# Side-chain chemistry at an antibody interface with a DUF2283 protein

The target is a DUF2283 domain-containing protein from Methanosarcinaceae. Its binding site consists mostly of strands, where hydrophobic side chains lie among charged ones. The binder is an antibody Fv.

Target sequence: MVQKVISRKGDTSDYDMENDSFFAYSSKMKYKSSIDINGIILDVAEDNSIMGVEILDVSNRLGVSKFDMKNYKSLEMTVDISENVIEVEITFGILKRNRPIPHVVAATALNSMHLPEGSGSLAVVA

Starting design: VH: QVQLVQSGAEVKKPGASVKVSCKASGYTYPNDTIHWVRQAPGQGLEWMGRIYLADDLAKYAPRLQDRVTMTRDTSTSTVYMELSSLRSEDTAVYYCARSDPENPFDMAYWGQGTTVTVSS VL: DVVMTQSPLSLPVTLGQPASISCKSSQSLESETGWINLNWFQQRPGQSPRRLIYEVSIRSSGVPDRFSGSGSGTDFTLKISRVEAEDVGVYYCMQALQGLATFGQGTRLEIK

Folding the sequences together gives this model.
């Protein structure tokens, strides 16, 4: 069954080179909880939409250098929640030779917290 | 050097399943992705789906998602495409194609193709 | 689903003359993050497809410079400035917006 798709533009993002972590979120939403999907942390708003993401060990997960991560231009994330599974796919645009080159990180986890089925997305332009 | 070697031709009856393998040689990289594309005789290319080699996350063409499954065996660097409930219109050459390091959605390298014939 | 429509479907060309193949999409192929994943493939008789052009206009390694790609939005073009005998085959455009790919119908290029 297809649930309502909730698309959201983030207004904040940053790469923490010291800890090799990346975050993006929409500051206009009221935070409720977070879900850790194998080092991809999803921030859930009070209306159960996805309002943010943090990615640990992000340069290694993407197969790029920490210096390459400083050249990130954009992020596009999709989250699909079914009865049993949560799937996350994140595409980073990283500037190389003045072009944003796509790099993908993905993860799956059991829907053990019984989140409502549906789809969400988050997009950020740096 | 990237090479994709596919399993051999298959003849199947309607209602059966077929499982085609694609062994990827050469360097593996983080966004490494295998796509499957088929081509019926005299027809164009049809994208069937993709699977990341780094995990089991697969996405399928909507028209085929109820019948296709893609899996991988990391110990042999082999990806499998299984198509169930075969019909005569599934007769085709089945290709695997591999992304390049800079774009997981592209199909930079192609296997030799596997002919699957579905006949009654 | 994004539908890719090629024209012409059959393209007889005289050796040494230019050729042009159109590819139109049912919706814009520009992502929210500013890139376009529109690719061109060549399939010579009896062979597997090979990638010619990616990201609208970038030639793959080993592809002669007589091949060029252009376009934006919903309209894309593959051009061959001077057709040679080895160019005989079928040409496909493909989009991969959000990782779901679709091909055009193919354009069969033949020498008159």
């Amino acid at each position: 069954m297809v649930q309502k798709v909730i698309s959201r533009k983030g207004d904040t993002s940053d790469y923490d080179m010291e800890n090799d972590s990346f975050f993006a979120y929409s500051s206009k939403m009221k935070y409720k909880s977070s879900i850790d999907i194998n080092g991809i942390i999803l921030d859930v708003a009070e209306d159960n939409s996805i309002m943010g993401v943090e990615i640990l060990d992000v340069s290694n997960r993407l197969g790029v250098s920490k210096f390459d991560m400083k050249n990130y231009k954009s992020l596009e994330m999709t989250v699909d929640i079914s009865e049993n599974v949560i799937e996350v796919e994140i595409t980073f645009g990283i500037l190389k030779r003045n072009r944003p080159i796509p790099h993908v990180v993905a993860a799956t986890a059991l829907n053990s917290m019984h989140l409502p089925e549906g789809s969400g997305s988050l997009a950020v332009v740096a | 050097q990237v090479q994709l070697v596919q399993s051999g031709a298959e003849v199947k009856k309607p209602g059966a399943s077929v499982k085609v393998s694609c062994k990827a040689s050469g360097y593996t990289y983080p966004n490494d992705t295998i796509h499957w594309v088929r081509q019926a005789p005299g027809q164009g290319l049809e994208w069937m789906g993709r699977i990341y080699l780094a995990d089991d996350l697969a996405k399928y063409a909507p028209r085929l998602q109820d019948r296709v499954t893609m899996t991988r065996d990391t110990s042999t660097s082999t990806v499998y495409m299984e198509l169930s409930s075969l019909r005569s219109e599934d007769t085709a050459v089945y290709y695997c194609a591999r992304s390049d390091p800079e774009n997981p959605f592209d199909m930079a390298y192609w296997g030799q193709g596997t002919t699957v014939t579905v006949s009654s | 689903d994004v539908v890719m429509t090629q024209s012409p479907l059959s393209l007889p060309v005289t050796l040494g003359q230019p050729a042009s193949i159109s590819c139109k999409s049912s919706q814009s192929l520009e992502s929210e993050t500013g890139w376009i994943n529109l690719n061109w493939f060549q399939q010579r008789p009896g062979q597997s497809p090979r990638r010619l052009i990616y990201e609208v206009s970038i030639r793959s390694s080993g592809v002669p410079d007589r091949f060029s790609g252009s376009g934006s939005g919903t309209d894309f073009t593959l051009k061959i400035s001077r057709v040679e005998a080895e160019d005989v085959g079928v040409y496909y455009c493909m989009q991969a917006l959000q990782g779901l790919a679709t091909f055009g119908q193919g354009t069969r290029l033949e020498i008159k």

None of these antibodies has been made or assayed; all structures and outcomes are computed. Numbering is sequential along each chain rather than following an antibody scheme. Each variant is built on and compared with the running best, initially the starting design.

## 1. Heavy-chain Y52->D + light-chain W35->Y

The predicted interface with heavy-chain Y52->D + light-chain W35->Y is worse than the starting one. Heavy-chain Y52, in CDR-H2, hydrogen-bonds to target E89 and rests against V104, while light-chain W35, in CDR-L1, touches target P102.

The variant cannot be placed reliably. Aspartate may repel target E89, and both substitutions remove nonpolar surface, but their effects cannot be separated. Neither is kept.

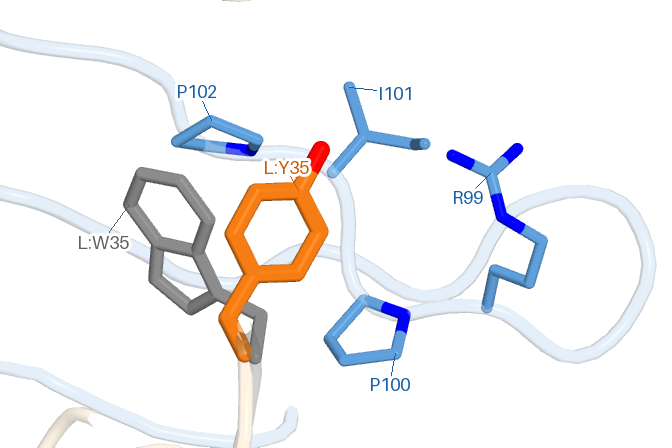
Light-chain W35->Y, with the variant overlaid on the earlier pose, shows the old side chain in gray, the new in orange and target R99 to P102 in blue. Throughout, dashed lines are the polar contacts of just the one model drawn; some don't hold up in repeat predictions, and the text doesn't count them.

## 2. Heavy-chain Y52->L

With heavy-chain Y52->L, predicted affinity improves greatly. Leucine gives up the contacts with target E89 but stays against V104. Heavy-chain L57 trades target E87 for A107, heavy-chain D55 reaches target V105, and heavy-chain N31 gains a hydrogen bond to target H103.

A compact hydrophobic residue probably lets the loop settle better, outweighing the lost hydrogen bond. This variant becomes the running best.

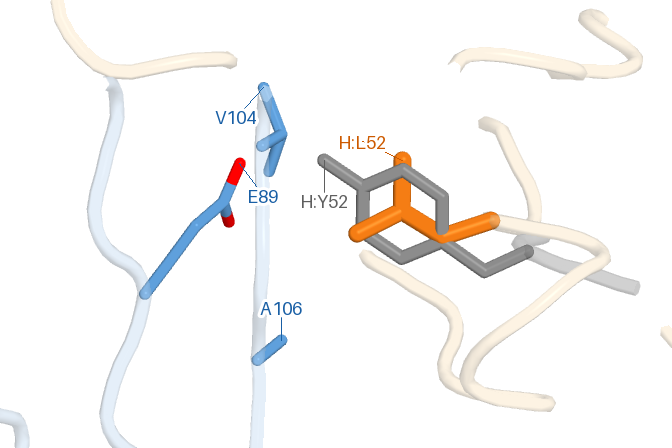
Heavy-chain Y52->L is shown with target E89, V104 and A106.

## 3. Heavy-chain N31->D

Heavy-chain N31->D brings computed affinity down. This CDR-H1 asparagine hydrogen-bonds to target H103 and to the backbone of P102 and V104. Of these bonds, aspartate keeps only the one to V104.

An amide both donates and accepts hydrogen bonds, whereas a carboxylate only accepts and is costlier to strip of water, which may explain the decline. Asparagine stays.

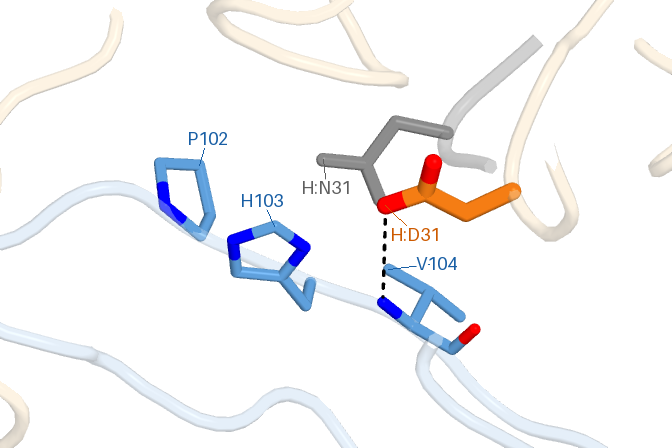
Heavy-chain N31->D appears beside target P102, H103 and V104.

## 4. Heavy-chain E102->R

Placed in the running best, heavy-chain E102->R seems strongly unfavorable to modelled binding. The glutamate, in CDR-H3, forms a salt bridge with target R99 and leans on I101.

No dependable pose emerges with arginine. Charge reversal plausibly turns attraction to target R99 into repulsion, and the substitution is dropped.

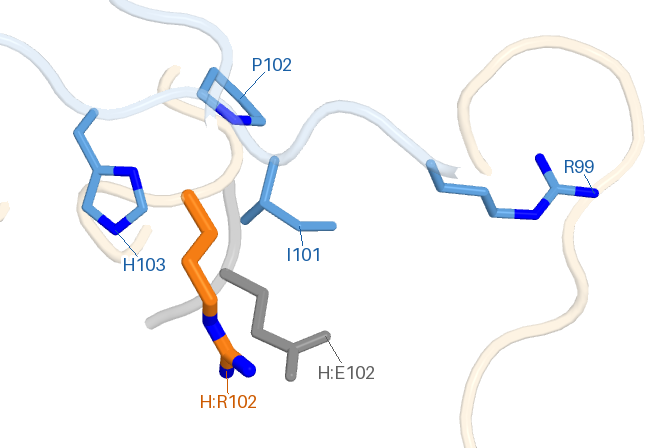
Heavy-chain E102->R is drawn with target R99, I101, P102 and H103.

## 5. Heavy-chain L57->T

The interface with heavy-chain L57->T is expected to be far worse than that of the running best. This CDR-H2 leucine spans target A106, A107 and T108, whereas threonine reaches only A106. Heavy-chain D55, E102 and N103 also lose packing contacts.

A shorter, more polar side chain apparently covers this strand poorly and loosens other parts of the interface. Leucine is retained.

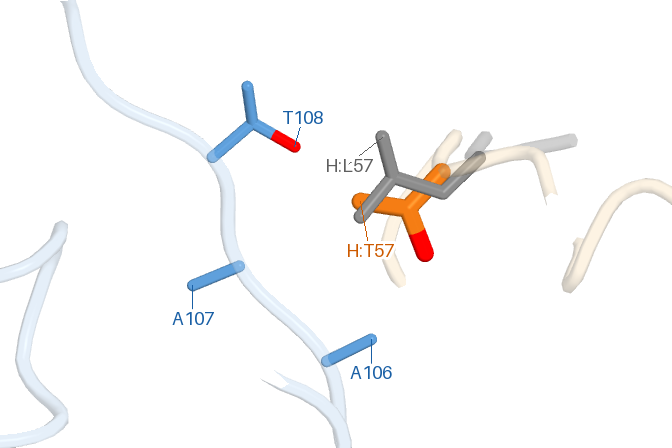
Heavy-chain L57->T is shown by target A106, A107 and T108.

## 6. Heavy-chain F105->I

With heavy-chain F105->I, predicted affinity is roughly maintained. In CDR-H3, phenylalanine touches target T91 and V104, while isoleucine touches P102 and V104. Elsewhere, heavy-chain N31 loses hydrogen bonds to target P102 and H103 but gains one to the L62 backbone, and heavy-chain E102 adds a backbone bond to target R99.

Gains and losses appear to cancel, with either hydrophobic residue covering target V104. The running best keeps phenylalanine.

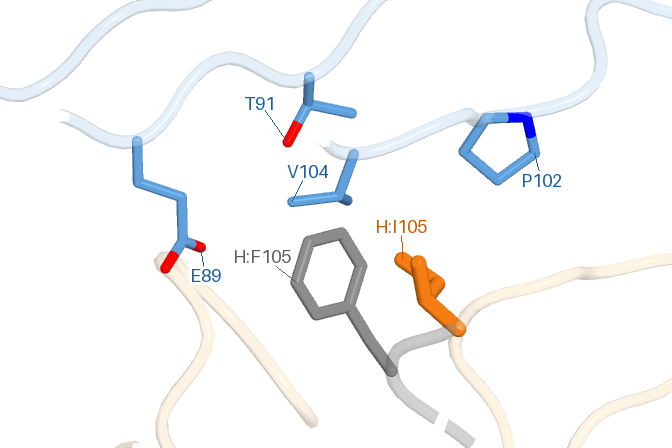
Heavy-chain F105->I appears with target E89, T91, P102 and V104.

## 7. Heavy-chain N31->S + light-chain I36->T

Computed affinity goes down with heavy-chain N31->S + light-chain I36->T. Serine keeps the hydrogen bond to the target V104 backbone but not those to P102 and H103. Light-chain position 36, in CDR-L1, has no persistent target contact with either residue, yet nearby light-chain S31 loses its bond to target E76.

The cost could arise from the serine, an indirect shift of CDR-L1, or both. The pair is set aside.

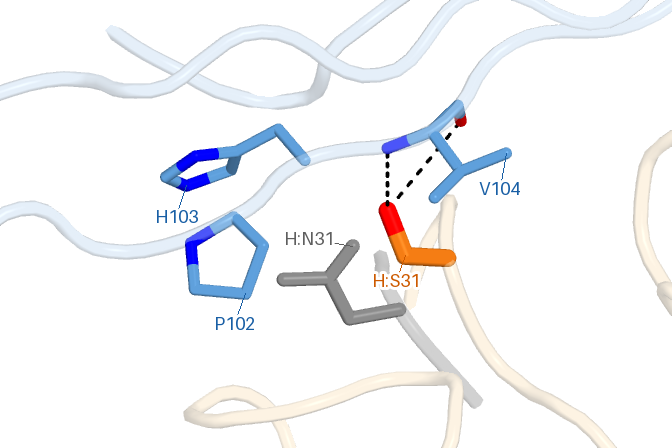
Heavy-chain N31->S is drawn beside target P102, H103 and V104.

## 8. Heavy-chain P30->V + P104->F

Heavy-chain P30->V + P104->F seems unfavorable to predicted binding. In CDR-H1, valine loses proline's contact with target G63. In CDR-H3, phenylalanine lies along target I101, P102 and H103, where proline meets P102 and V104. Heavy-chain D55 gains a salt bridge to target R61, but heavy-chain N31 loses its hydrogen bonds to target P102, H103 and V104.

Proline restricts the backbone, so either replacement might disturb a useful loop shape. Both prolines stay.

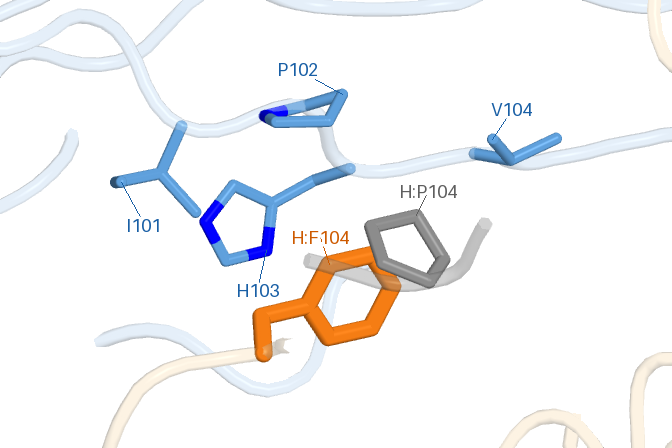
Heavy-chain P104->F is shown with target I101 to V104, the old binder overlaid on the new pose.

## 9. Heavy-chain N31->S + L57->F

The modelled interface with heavy-chain N31->S + L57->F is better than that of the running best. Serine again bonds only to the target V104 backbone. Phenylalanine keeps leucine's contacts with target A106 and A107, leaves T108, and extends to E87, V88 and E89.

A broad ring can lie across neighboring strands. Since serine also occurs in the unfavorable variant 7, the ring is a plausible source of the gain, though neither substitution is tested alone. Both are carried forward.

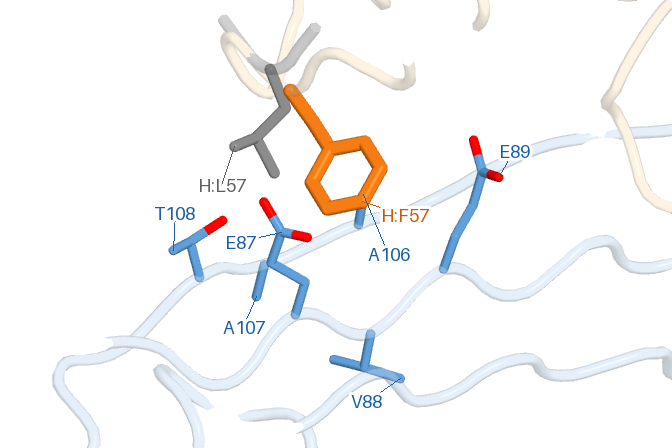
Heavy-chain L57->F appears with target E87 to E89 and A106 to T108.

## 10. Heavy-chain L52->Y + F57->Y

With heavy-chain L52->Y + F57->Y, predicted affinity worsens sharply. In the running best, the leucine covers target V104 and V105, and the phenylalanine bridges the strands carrying E89 and A106.

The variant's placement is too uncertain to give contacts. Added bulk and hydroxyl groups may crowd CDR-H2, consistent with the preference for leucine in variant 2. Neither tyrosine is kept.

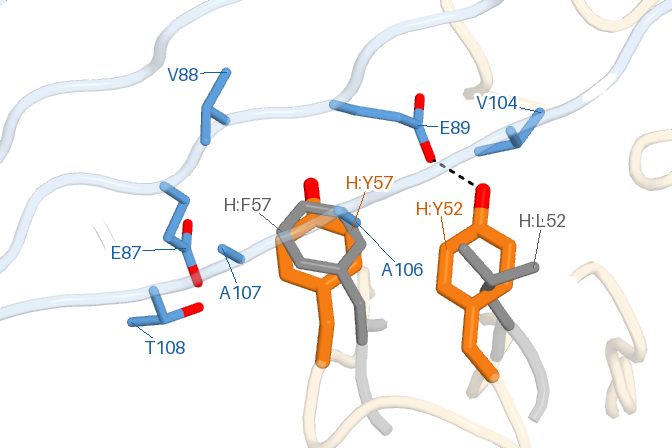
Heavy-chain L52->Y + F57->Y is drawn with target E87 to E89, V104 and A106 to T108.

## 11. Heavy-chain E102->Y

Heavy-chain E102->Y sends computed affinity down. Glutamate's salt bridge to target R99 disappears, and tyrosine only grazes R99, I101 and P102.

Together with variant 4, this suggests that negative charge matters here more than size. Glutamate remains.

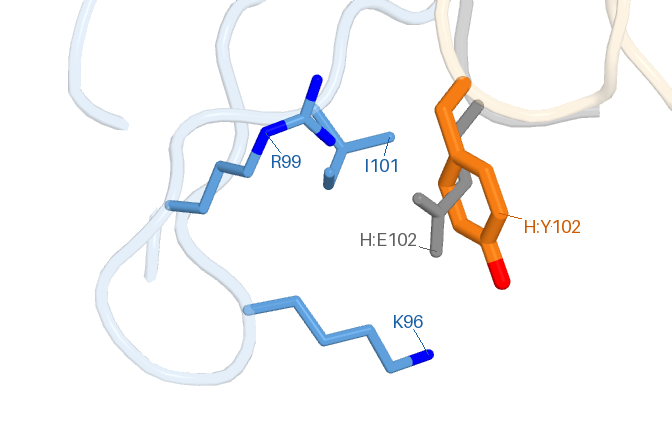
Heavy-chain E102->Y is shown near target K96, R99 and I101.

## 12. Heavy-chain S31->R + F57->L

In the running best, heavy-chain S31->R + F57->L appears highly unfavorable to modelled binding. Arginine abandons serine's bond to target V104, instead bonding to the N60 and R61 backbone and touching L62. Leucine retreats to target A106 through T108, leaving E87 through E89.

Leucine serves in earlier running bests, so the long arginine may add a cost of its own, but the shares are unresolved. The pair is dropped.

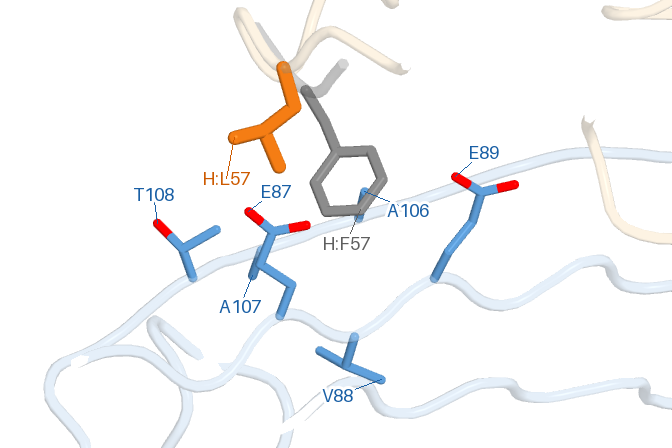
Heavy-chain F57->L appears beside target E87 to E89 and A106 to T108.

## 13. Light-chain W35->Y

The interface with light-chain W35->Y alone is predicted to be worse than that of the running best. Tryptophan now contacts target T91, G93, P100 and P102 and hydrogen-bonds to the P100 backbone. Tyrosine retains only P102, and light-chain S31 and T33 lose their bonds to target E76.

The larger indole, with its NH donor, probably steadies the whole loop. Tryptophan stays.

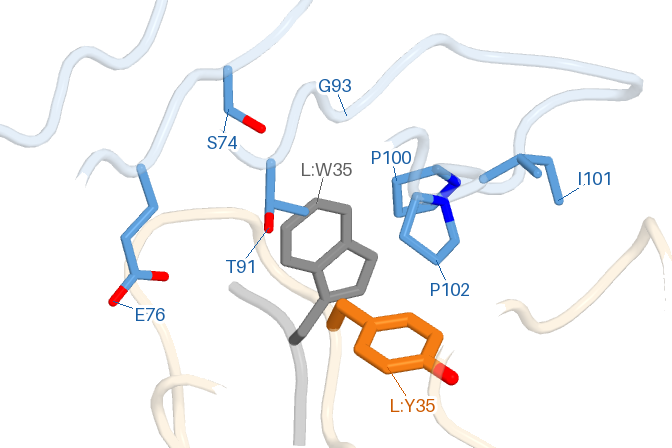
Light-chain W35->Y is drawn with target S74, E76, T91, G93 and P100 to P102.

## 14. Heavy-chain D106->S

With heavy-chain D106->S, predicted affinity improves. Neither residue at this CDR-H3 position makes lasting contact with the target, although heavy-chain E102 gains a backbone hydrogen bond to target R99.

Direct contacts do not explain the result; removing the charge might adjust the loop's shape. The substitution is kept.

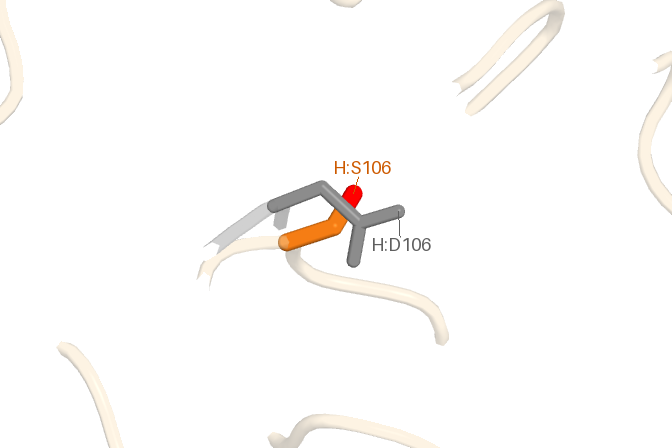
Heavy-chain D106->S is shown with no target residue near enough to draw.

## What this target wants from a binder

The overall best is variant 14, carrying heavy-chain N31->S + Y52->L + L57->F + D106->S and an unchanged light chain. Its predicted binding is far better than that of the starting design.

Final design: VH: QVQLVQSGAEVKKPGASVKVSCKASGYTYPSDTIHWVRQAPGQGLEWMGRILLADDFAKYAPRLQDRVTMTRDTSTSTVYMELSSLRSEDTAVYYCARSDPENPFSMAYWGQGTTVTVSS VL: DVVMTQSPLSLPVTLGQPASISCKSSQSLESETGWINLNWFQQRPGQSPRRLIYEVSIRSSGVPDRFSGSGSGTDFTLKISRVEAEDVGVYYCMQALQGLATFGQGTRLEIK

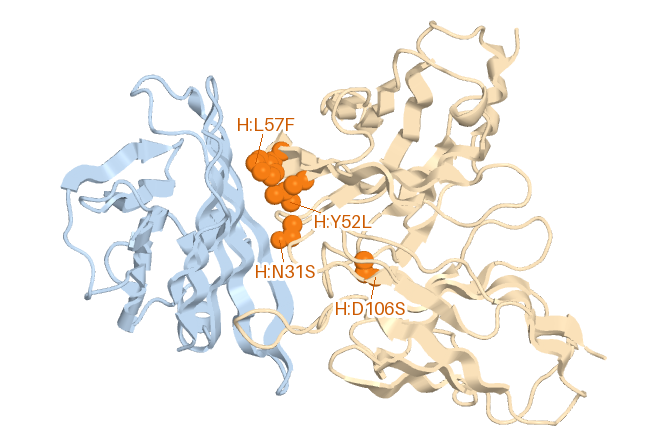
The final complex shows the target in pale blue, the binder in pale orange and the side chains that differ from the start as orange spheres.

The predictions favor hydrophobic cover over the target's strands: a compact leucine at heavy-chain 52 against target V104 and V105, and a phenylalanine at heavy-chain 57 reaching from target A106 and A107 across to E87 through E89. Heavy-chain 105 accepts phenylalanine or isoleucine, while light-chain 35 prefers tryptophan beside target P100 to P102.

Around this core, they favor glutamate at heavy-chain 102 facing target R99, a small neutral residue at heavy-chain 31 bonding to the target V104 backbone, and serine over aspartate at heavy-chain 106. Heavy-chain R50 and light-chain E55 pair with target E89 and R99 respectively, though no variant tests them.

The predictions argue against removing the negative charge at heavy-chain 102, or placing tyrosine at heavy-chain 52, threonine at 57 or aspartate at 31. On the less certain evidence of paired substitutions, they also discourage aspartate at heavy-chain 52, arginine at 31, and replacing the prolines at 30 and 104 together.